Side-chain replacements in a minibinder against a manganese transport regulator

The target is the manganese transport regulator from Evtepia gabavorous.

Target sequence: MKCTVSQENYLKAIYLLQIQKESVRAVDVSNYMALSKPSVSNALKKLRTERLLTVDKEKNLILTDEGLQAAREIFSRHSFFERLLIDAGVDEGQAHEDACSLEHAISRQSFAVLKDRLEGLAAQKAAD

Starting binder sequence: SAGERQALYERSLRILREVQAQRRRENGEKVEFSEAAQRRAAKAIVDFLEMNGLAGPGKYTSAQLDQNIANAANLFLRALQQ

A model of the two together, with the target as the first chain:
Amino acid sequence: MKCTVSQENYLKAIYLLQIQKESVRAVDVSNYMALSKPSVSNALKKLRTERLLTVDKEKNLILTDEGLQAAREIFSRHSFFERLLIDAGVDEGQAHEDACSLEHAISRQSFAVLKDRLEGLAAQKAAD
Amino acid sequence: SAGERQALYERSLRILREVQAQRRRENGEKVEFSEAAQRRAAKAIVDFLEMNGLAGPGKYTSAQLDQNIANAANLFLRALQQ
């Protein structure tokens, strides 16, 4: 199940696919995200314009250093929320769905403050 | 340090393989990662742990570190298995 379509979802998808596959093409993204080829083509073009992605002459998708960093940050937000929800007792499937929404809904600044606060609370609880 | 990162990588690769085997048993998944893909995933797990402050000398007990690694592995495997 895919969350909402956005640039962040595309960056995350390409990042994850590159772990599984040695080369990733637009069709792999289309299949992974269950989105039409024209929609994917348009999104990839915008990522290239913003210098987050390049395409080699074999049509392989290559994240730039900036694109890779952005993808890691998005996945980090996803992972934080998914783990938080699972630890709170939310079933794994629902936690995954909700994390897919939350990762986009929060600003970078708000996420940093929230994460720091919640990690501080966890440290207090562990101290008995 | 390079030695600490290598040890974390080897620990992560081992735990990733254990998590993958468990998910195959529990979910009936037939997905098999190539050895190269497992190594790429373990490197991604290490990067993730370091970026998120989930590893480092003296930060976690051995059991806590293993849990951090297992949590990351599950997140990557869930995302990749769609």

All structures and binding effects described here are computed predictions, and nothing has been measured.

The first candidate carries N52D in binder helix 2, where the asparagine hydrogen-bonds to target S76 and K115. It ranks about the same as the starting design, which remains the current lead. The aspartate keeps the bond to S76 and forms a salt bridge with K115, apparently an even trade for the neutral hydrogen bond.

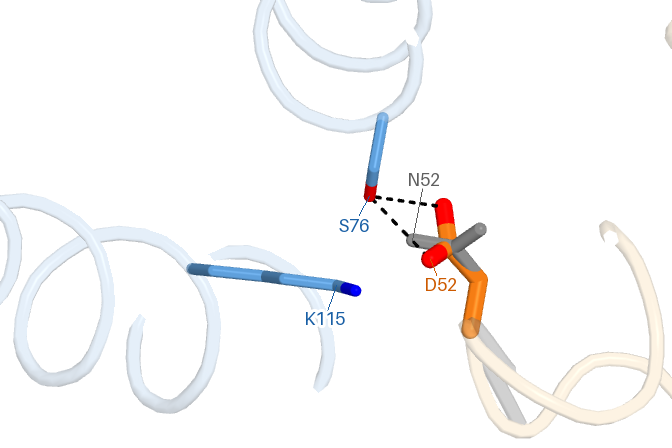
N52D beside target S76 and K115, with the old side chain in gray, the new one in orange and target residues in blue. These views use one predicted model apiece and draw its polar contacts as dashes; only those that persist from model to model count as bonds in the text.

L80F replaces a helix 3 leucine that rests against target L16. The candidate ranks better and becomes the current lead. The phenylalanine reaches target I19 and Q20 as well as L16, while binder R40 gains a hydrogen bond to the backbone of target K21 and binder A79 meets target F75. The larger ring probably covers this mostly nonpolar patch more fully.

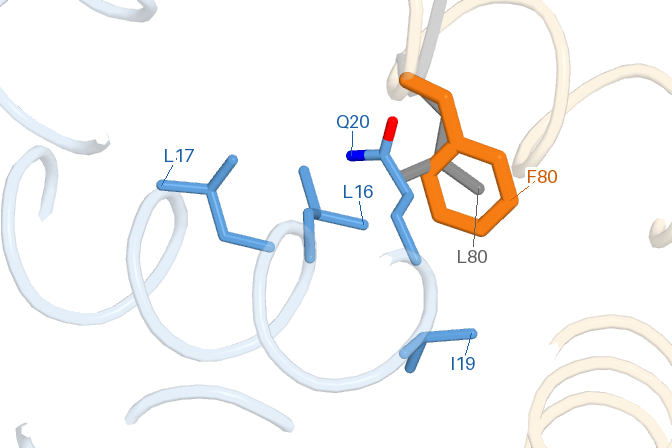
L80F with target L16, L17, I19 and Q20.

A41E/M51I alters two helix 2 residues, an alanine that grazes target I19 and a methionine lying against target R72 and E73. The pair ranks far worse and is dropped. No reliable bound arrangement is predicted. A charge beside nonpolar I19 or a branched side chain in the helix could be responsible, but the effects cannot be separated.

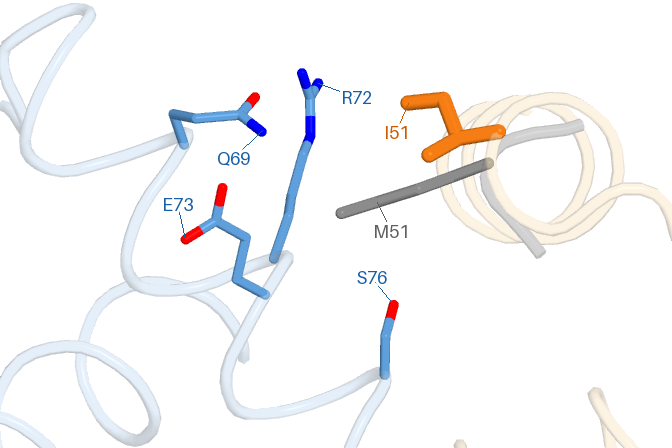
M51I, overlaid on the earlier design's pose, with target Q69, R72, E73 and S76.

F48W enlarges a helix 2 ring that contacts target F75, S76 and S79. The ranking is essentially unchanged, so F48 stays. The tryptophan holds on to F75 and S79 and hydrogen-bonds to the latter, but loses S76. Extra size and a hydrogen bond seem to offer no net benefit here.

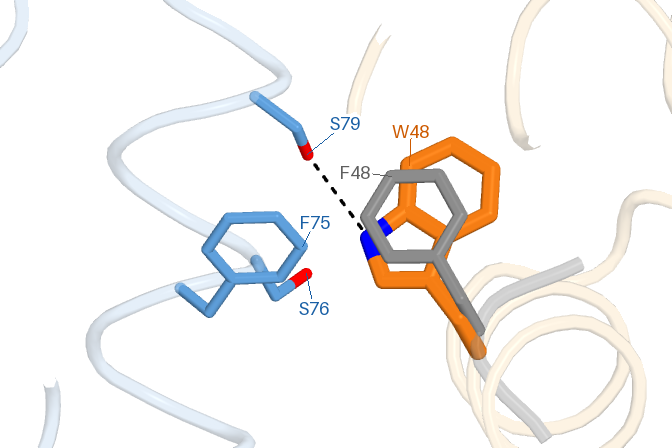
F48W with target F75, S76 and S79.

In helix 3, F76M replaces a ring seated among target Y15, L16, I19 and F75. This candidate ranks worse and is set aside. The methionine retains only I19 and F75, binder A79 parts from target F75, and binder F80 parts from target Q20. A flexible chain probably matches this hydrophobic pocket less well than the flat phenyl ring.

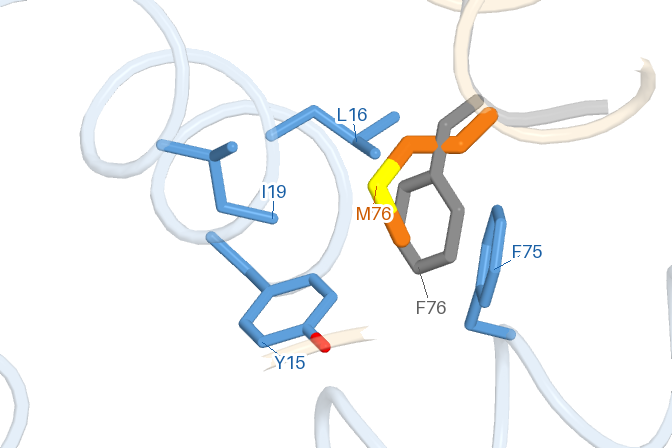
F76M with target Y15, L16, I19 and F75.

A41I puts a larger aliphatic group on helix 2, where alanine only just reaches target I19. It ranks better, making this the current lead. The isoleucine sits firmly against I19, and the added hydrophobic burial is the likely reason. Elsewhere, binder N71 meets target R83, binder R78 comes near the like charge of that arginine, and binder A37 slips away from target Q20.

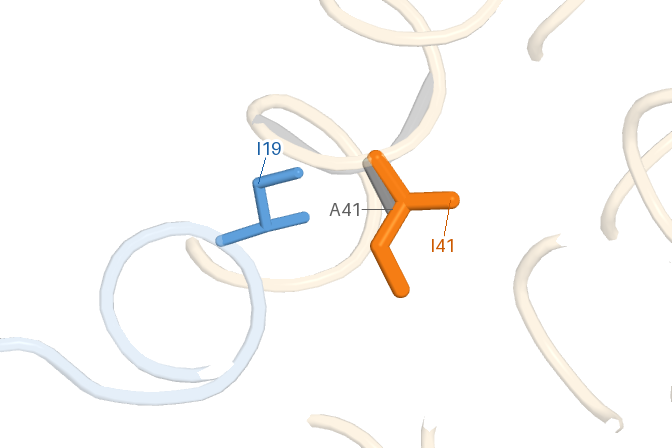
A41I with target I19.

D47E/Q82N lengthens a helix 2 aspartate that touches target R72 and shortens the binder's terminal glutamine, which lies against target Y32. The candidate ranks better, and both replacements pass into the current lead. Binder E47 makes a salt bridge with R72, while binder N82 stays against Y32 and hydrogen-bonds to its backbone. Either polar contact could account for the gain.

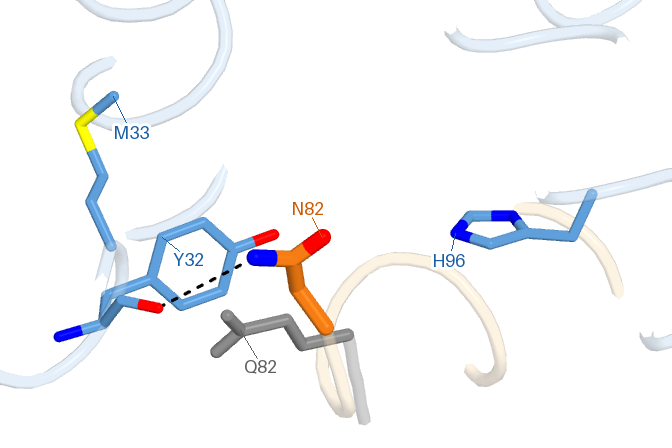
Q82N with target Y32, M33 and H96.

M51Q exchanges the helix 2 methionine on target R72 and E73 for a polar residue of similar length. The result ranks worse, and methionine is retained. The glutamine only brushes target R72, E73 and S76. Although R72 and E73 are charged, their side chains have nonpolar stems, which probably suit methionine better than an amide.

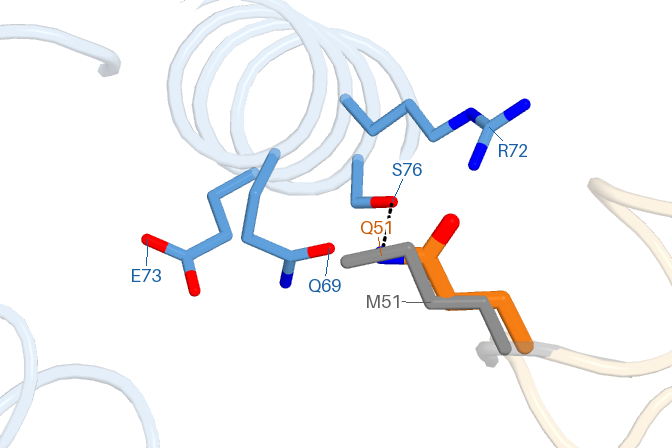
M51Q with target Q69, R72, E73 and S76.

F80L returns leucine to the helix 3 site where phenylalanine spans target L16, I19 and Q20. It ranks far worse than the current lead and is discarded. The leucine keeps close side-chain contact only with L16, though its backbone hydrogen-bonds to Q20. Binder N82 loses its bond to the target Y32 backbone, and a new salt bridge from binder R40 to target E22 does not compensate. Reduced coverage of the nonpolar patch is the likely cause.

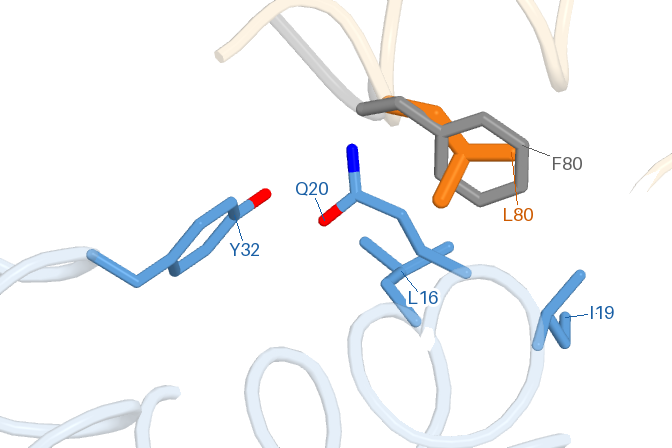
F80L with target L16, I19, Q20 and Y32.

E47L/F76L places leucines at the helix 2 salt bridge to target R72 and at the helix 3 contact with target Y15, L16, I19 and F75. This combination ranks far worse and is not kept. The complex cannot be modelled with confidence. Removing the charge pair and underfilling the pocket are both plausible causes, and neither is isolated.

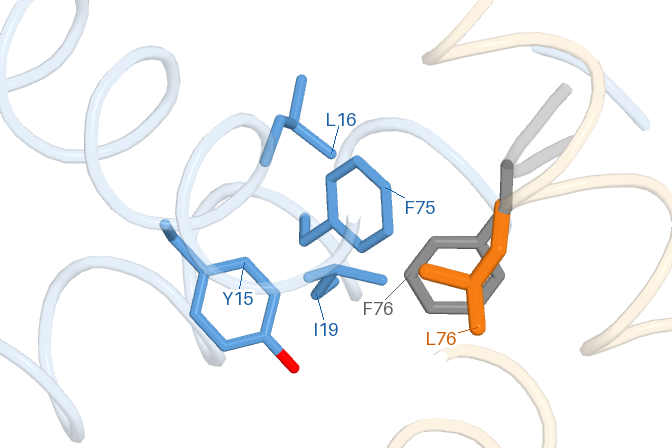
F76L with target Y15, L16, I19 and F75.

N52D is now applied to the current lead, whose asparagine still hydrogen-bonds to target S76 and K115. Again the ranking hardly moves, and N52 stays. This time the aspartate bonds only to S76, suggesting that the link to K115 contributes little.

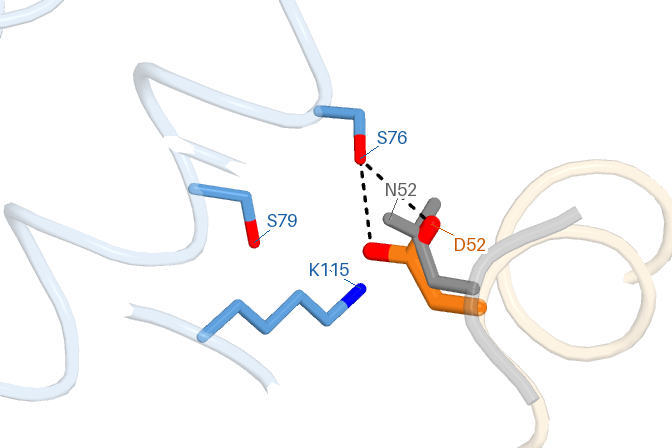
N52D with target S76, S79 and K115.

L75S substitutes a small polar residue for a helix 3 leucine that leans on target F75 and S79. The candidate ranks better and takes over as the current lead. The serine hydrogen-bonds to target S79 and E82, and binder R78 settles against that same glutamate. This edge of the site is polar, so a hydroxyl probably complements it better than a hydrocarbon.

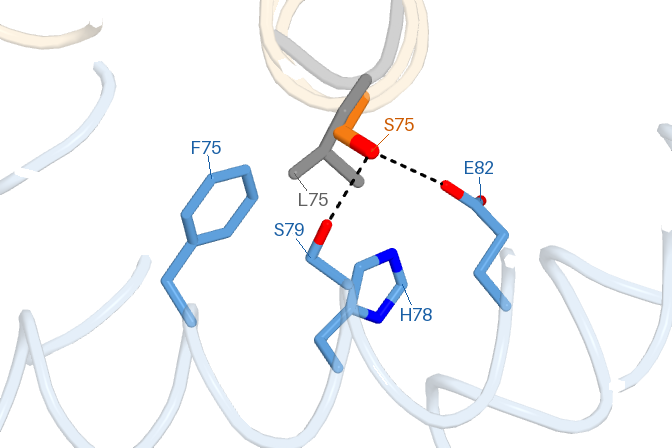
L75S with target F75, H78, S79 and E82.

F80K introduces a positive charge where the helix 3 ring covers target L16, I19 and Q20. It ranks far worse, leaving the current lead in place. The lysine abandons that patch and makes only faint contact with target Y32. Binder S75 loses its bond to target E82 while touching target F75, and binder R23 pairs with target E92. A charged tip is costly to bury, which may explain why lysine does not take the ring's place.

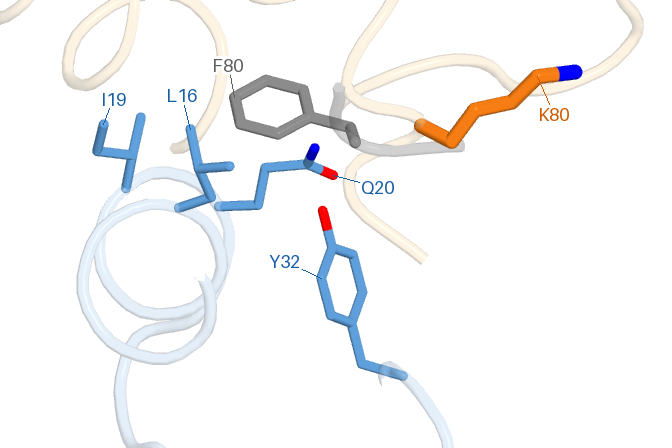
F80K with target L16, I19, Q20 and Y32.

F48Y adds a hydroxyl to the helix 2 ring that rests on target F75 and S79. The candidate ranks level with the current lead and is not adopted. Tyrosine keeps both contacts, reaches target S76 and hydrogen-bonds to S79. As with tryptophan, the new bond may do little more than repay the cost of displacing water.

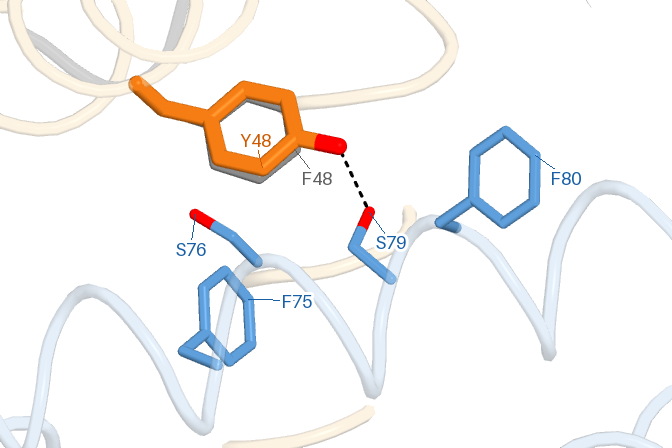
F48Y with target F75, S76, S79 and F80.

R40V/I41V shortens two neighbors in helix 2. The arginine hydrogen-bonds to the backbone of target I19 and Q20 and lies along I19 and K21, and the isoleucine also contacts I19. Together the replacements rank far worse, and neither is carried forward. The prediction gives no dependable binding mode. Valine cannot make the arginine's side-chain hydrogen bonds and offers less surface than isoleucine, so both losses may matter.

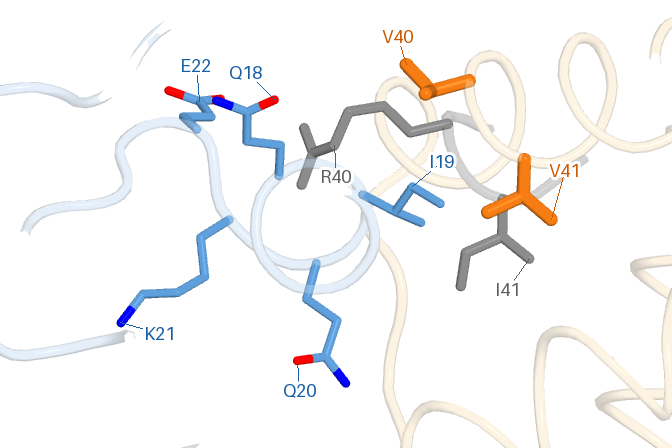
R40V/I41V with target Q18, I19, Q20, K21 and E22.

F48L swaps the helix 2 ring on target F75 and S79 for a smaller aliphatic group. No real change in rank follows, and the current lead keeps F48. Leucine contacts target F75, S76 and S79. Binder R40 adds a bond to the target Q18 backbone, and binder N52 loses its bond to target S76. Binder M51 now touches that serine and bonds through its own backbone to target K115. Position 48 appears to accept varied hydrophobic side chains, aromatic or not.

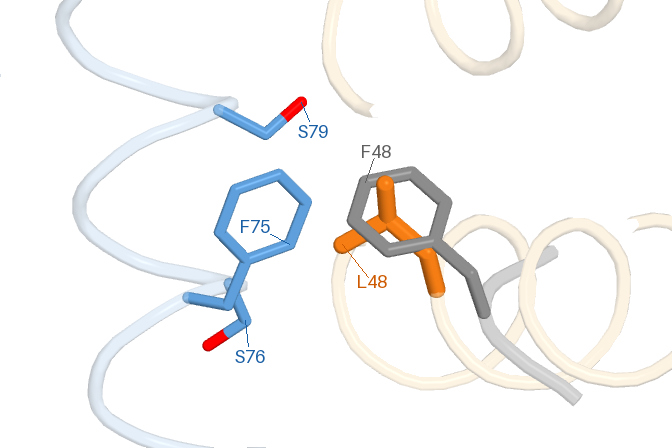
F48L with target F75, S76 and S79.

R40I/F80S replaces both the helix 2 arginine bonded to the backbone of target I19 and Q20 and the helix 3 ring over target L16, I19 and Q20. The candidate ranks far worse and is dropped. Its placement on the target is too uncertain for contacts to be assigned. Both replacements presumably weaken the hold around I19, in unknown proportions.

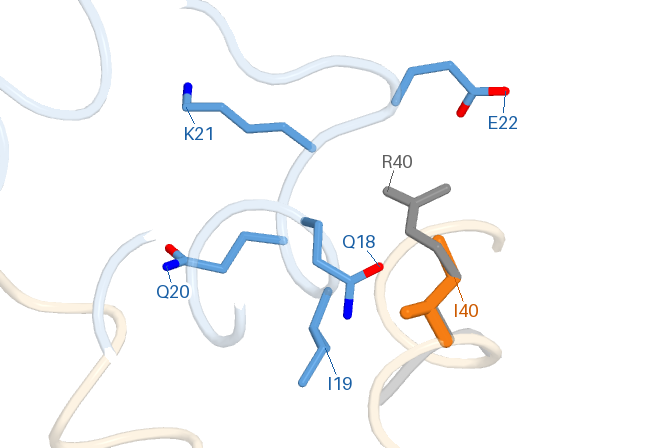
R40I, overlaid on the earlier design's pose, with target Q18, I19, Q20, K21 and E22.

F76W enlarges the helix 3 ring surrounded by target Y15, L16, I19 and F75. It ranks far worse, so phenylalanine remains. The tryptophan touches the same residues, and binder R23 gains a salt bridge with target E92, so the contacts do not explain the result. One possibility is that the bulkier indole fits the pocket only with strain.

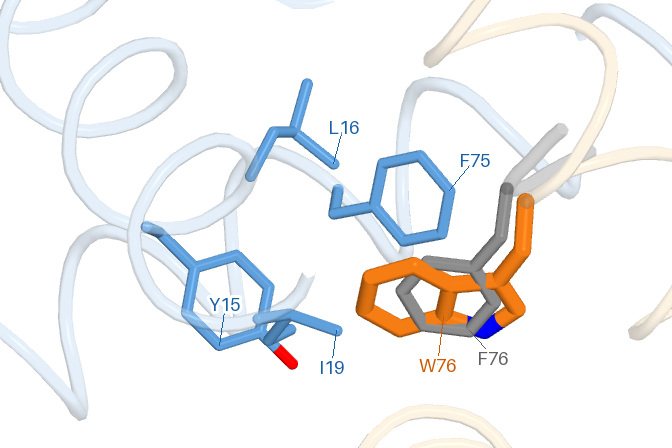
F76W with target Y15, L16, I19 and F75.

A37Q extends a helix 2 alanine that has only marginal contact with target I19 and Q20. The candidate ranks about the same, and the alanine is kept. The glutamine hydrogen-bonds to the Q20 backbone, but such a bond at the rim of the interface probably competes with water and adds little.

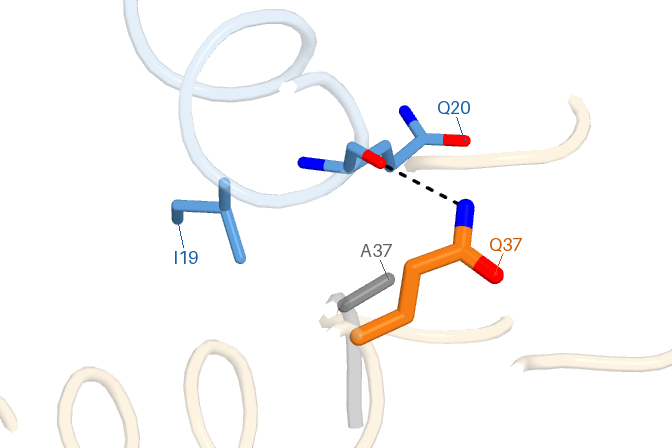
A37Q with target I19 and Q20.

The best design overall is the current lead, carrying A41I/D47E/L75S/L80F/Q82N. It ranks far better than the starting design, and its interface is predicted with confidence.

Final binder sequence: SAGERQALYERSLRILREVQAQRRRENGEKVEFSEAAQRRIAKAIVEFLEMNGLAGPGKYTSAQLDQNIANAANSFLRAFQN

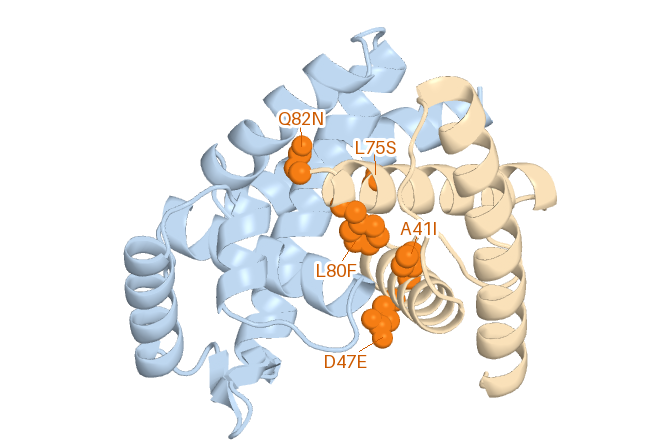
The final complex, with the target in pale blue, the binder in pale orange and the side chains that differ from the start as orange spheres.

The predictions favor a binder that closely covers the nonpolar surface formed by target Y15, L16, I19 and F75. Phenylalanine is the preferred residue among those tried at binder positions 76 and 80, supported by isoleucine at 41 and by the alanines at 44 and 79. Methionine at binder position 51 suits the stems of target R72 and E73, whereas position 48 does about equally well with phenylalanine, tyrosine, tryptophan or leucine.

Around this core, the predictions favor serine at binder position 75, bonded to target S79 and E82. Binder E47, facing target R72, and binder N82, against target Y32, are supported only as a pair. Binder R40 bonds to the target backbone at I19 and Q20 and appears worth keeping, although it is replaced only alongside other residues. Binder R78 forms salt bridges with target E82 and E92 but is never varied.

The changes to avoid, according to the predictions, are a slimmer or bulkier residue at binder position 76, a smaller or charged one at 80, and a polar amide at 51. Added hydrogen bonds from positions 37 and 48, or a negative charge at 52, bring no expected gain in binding.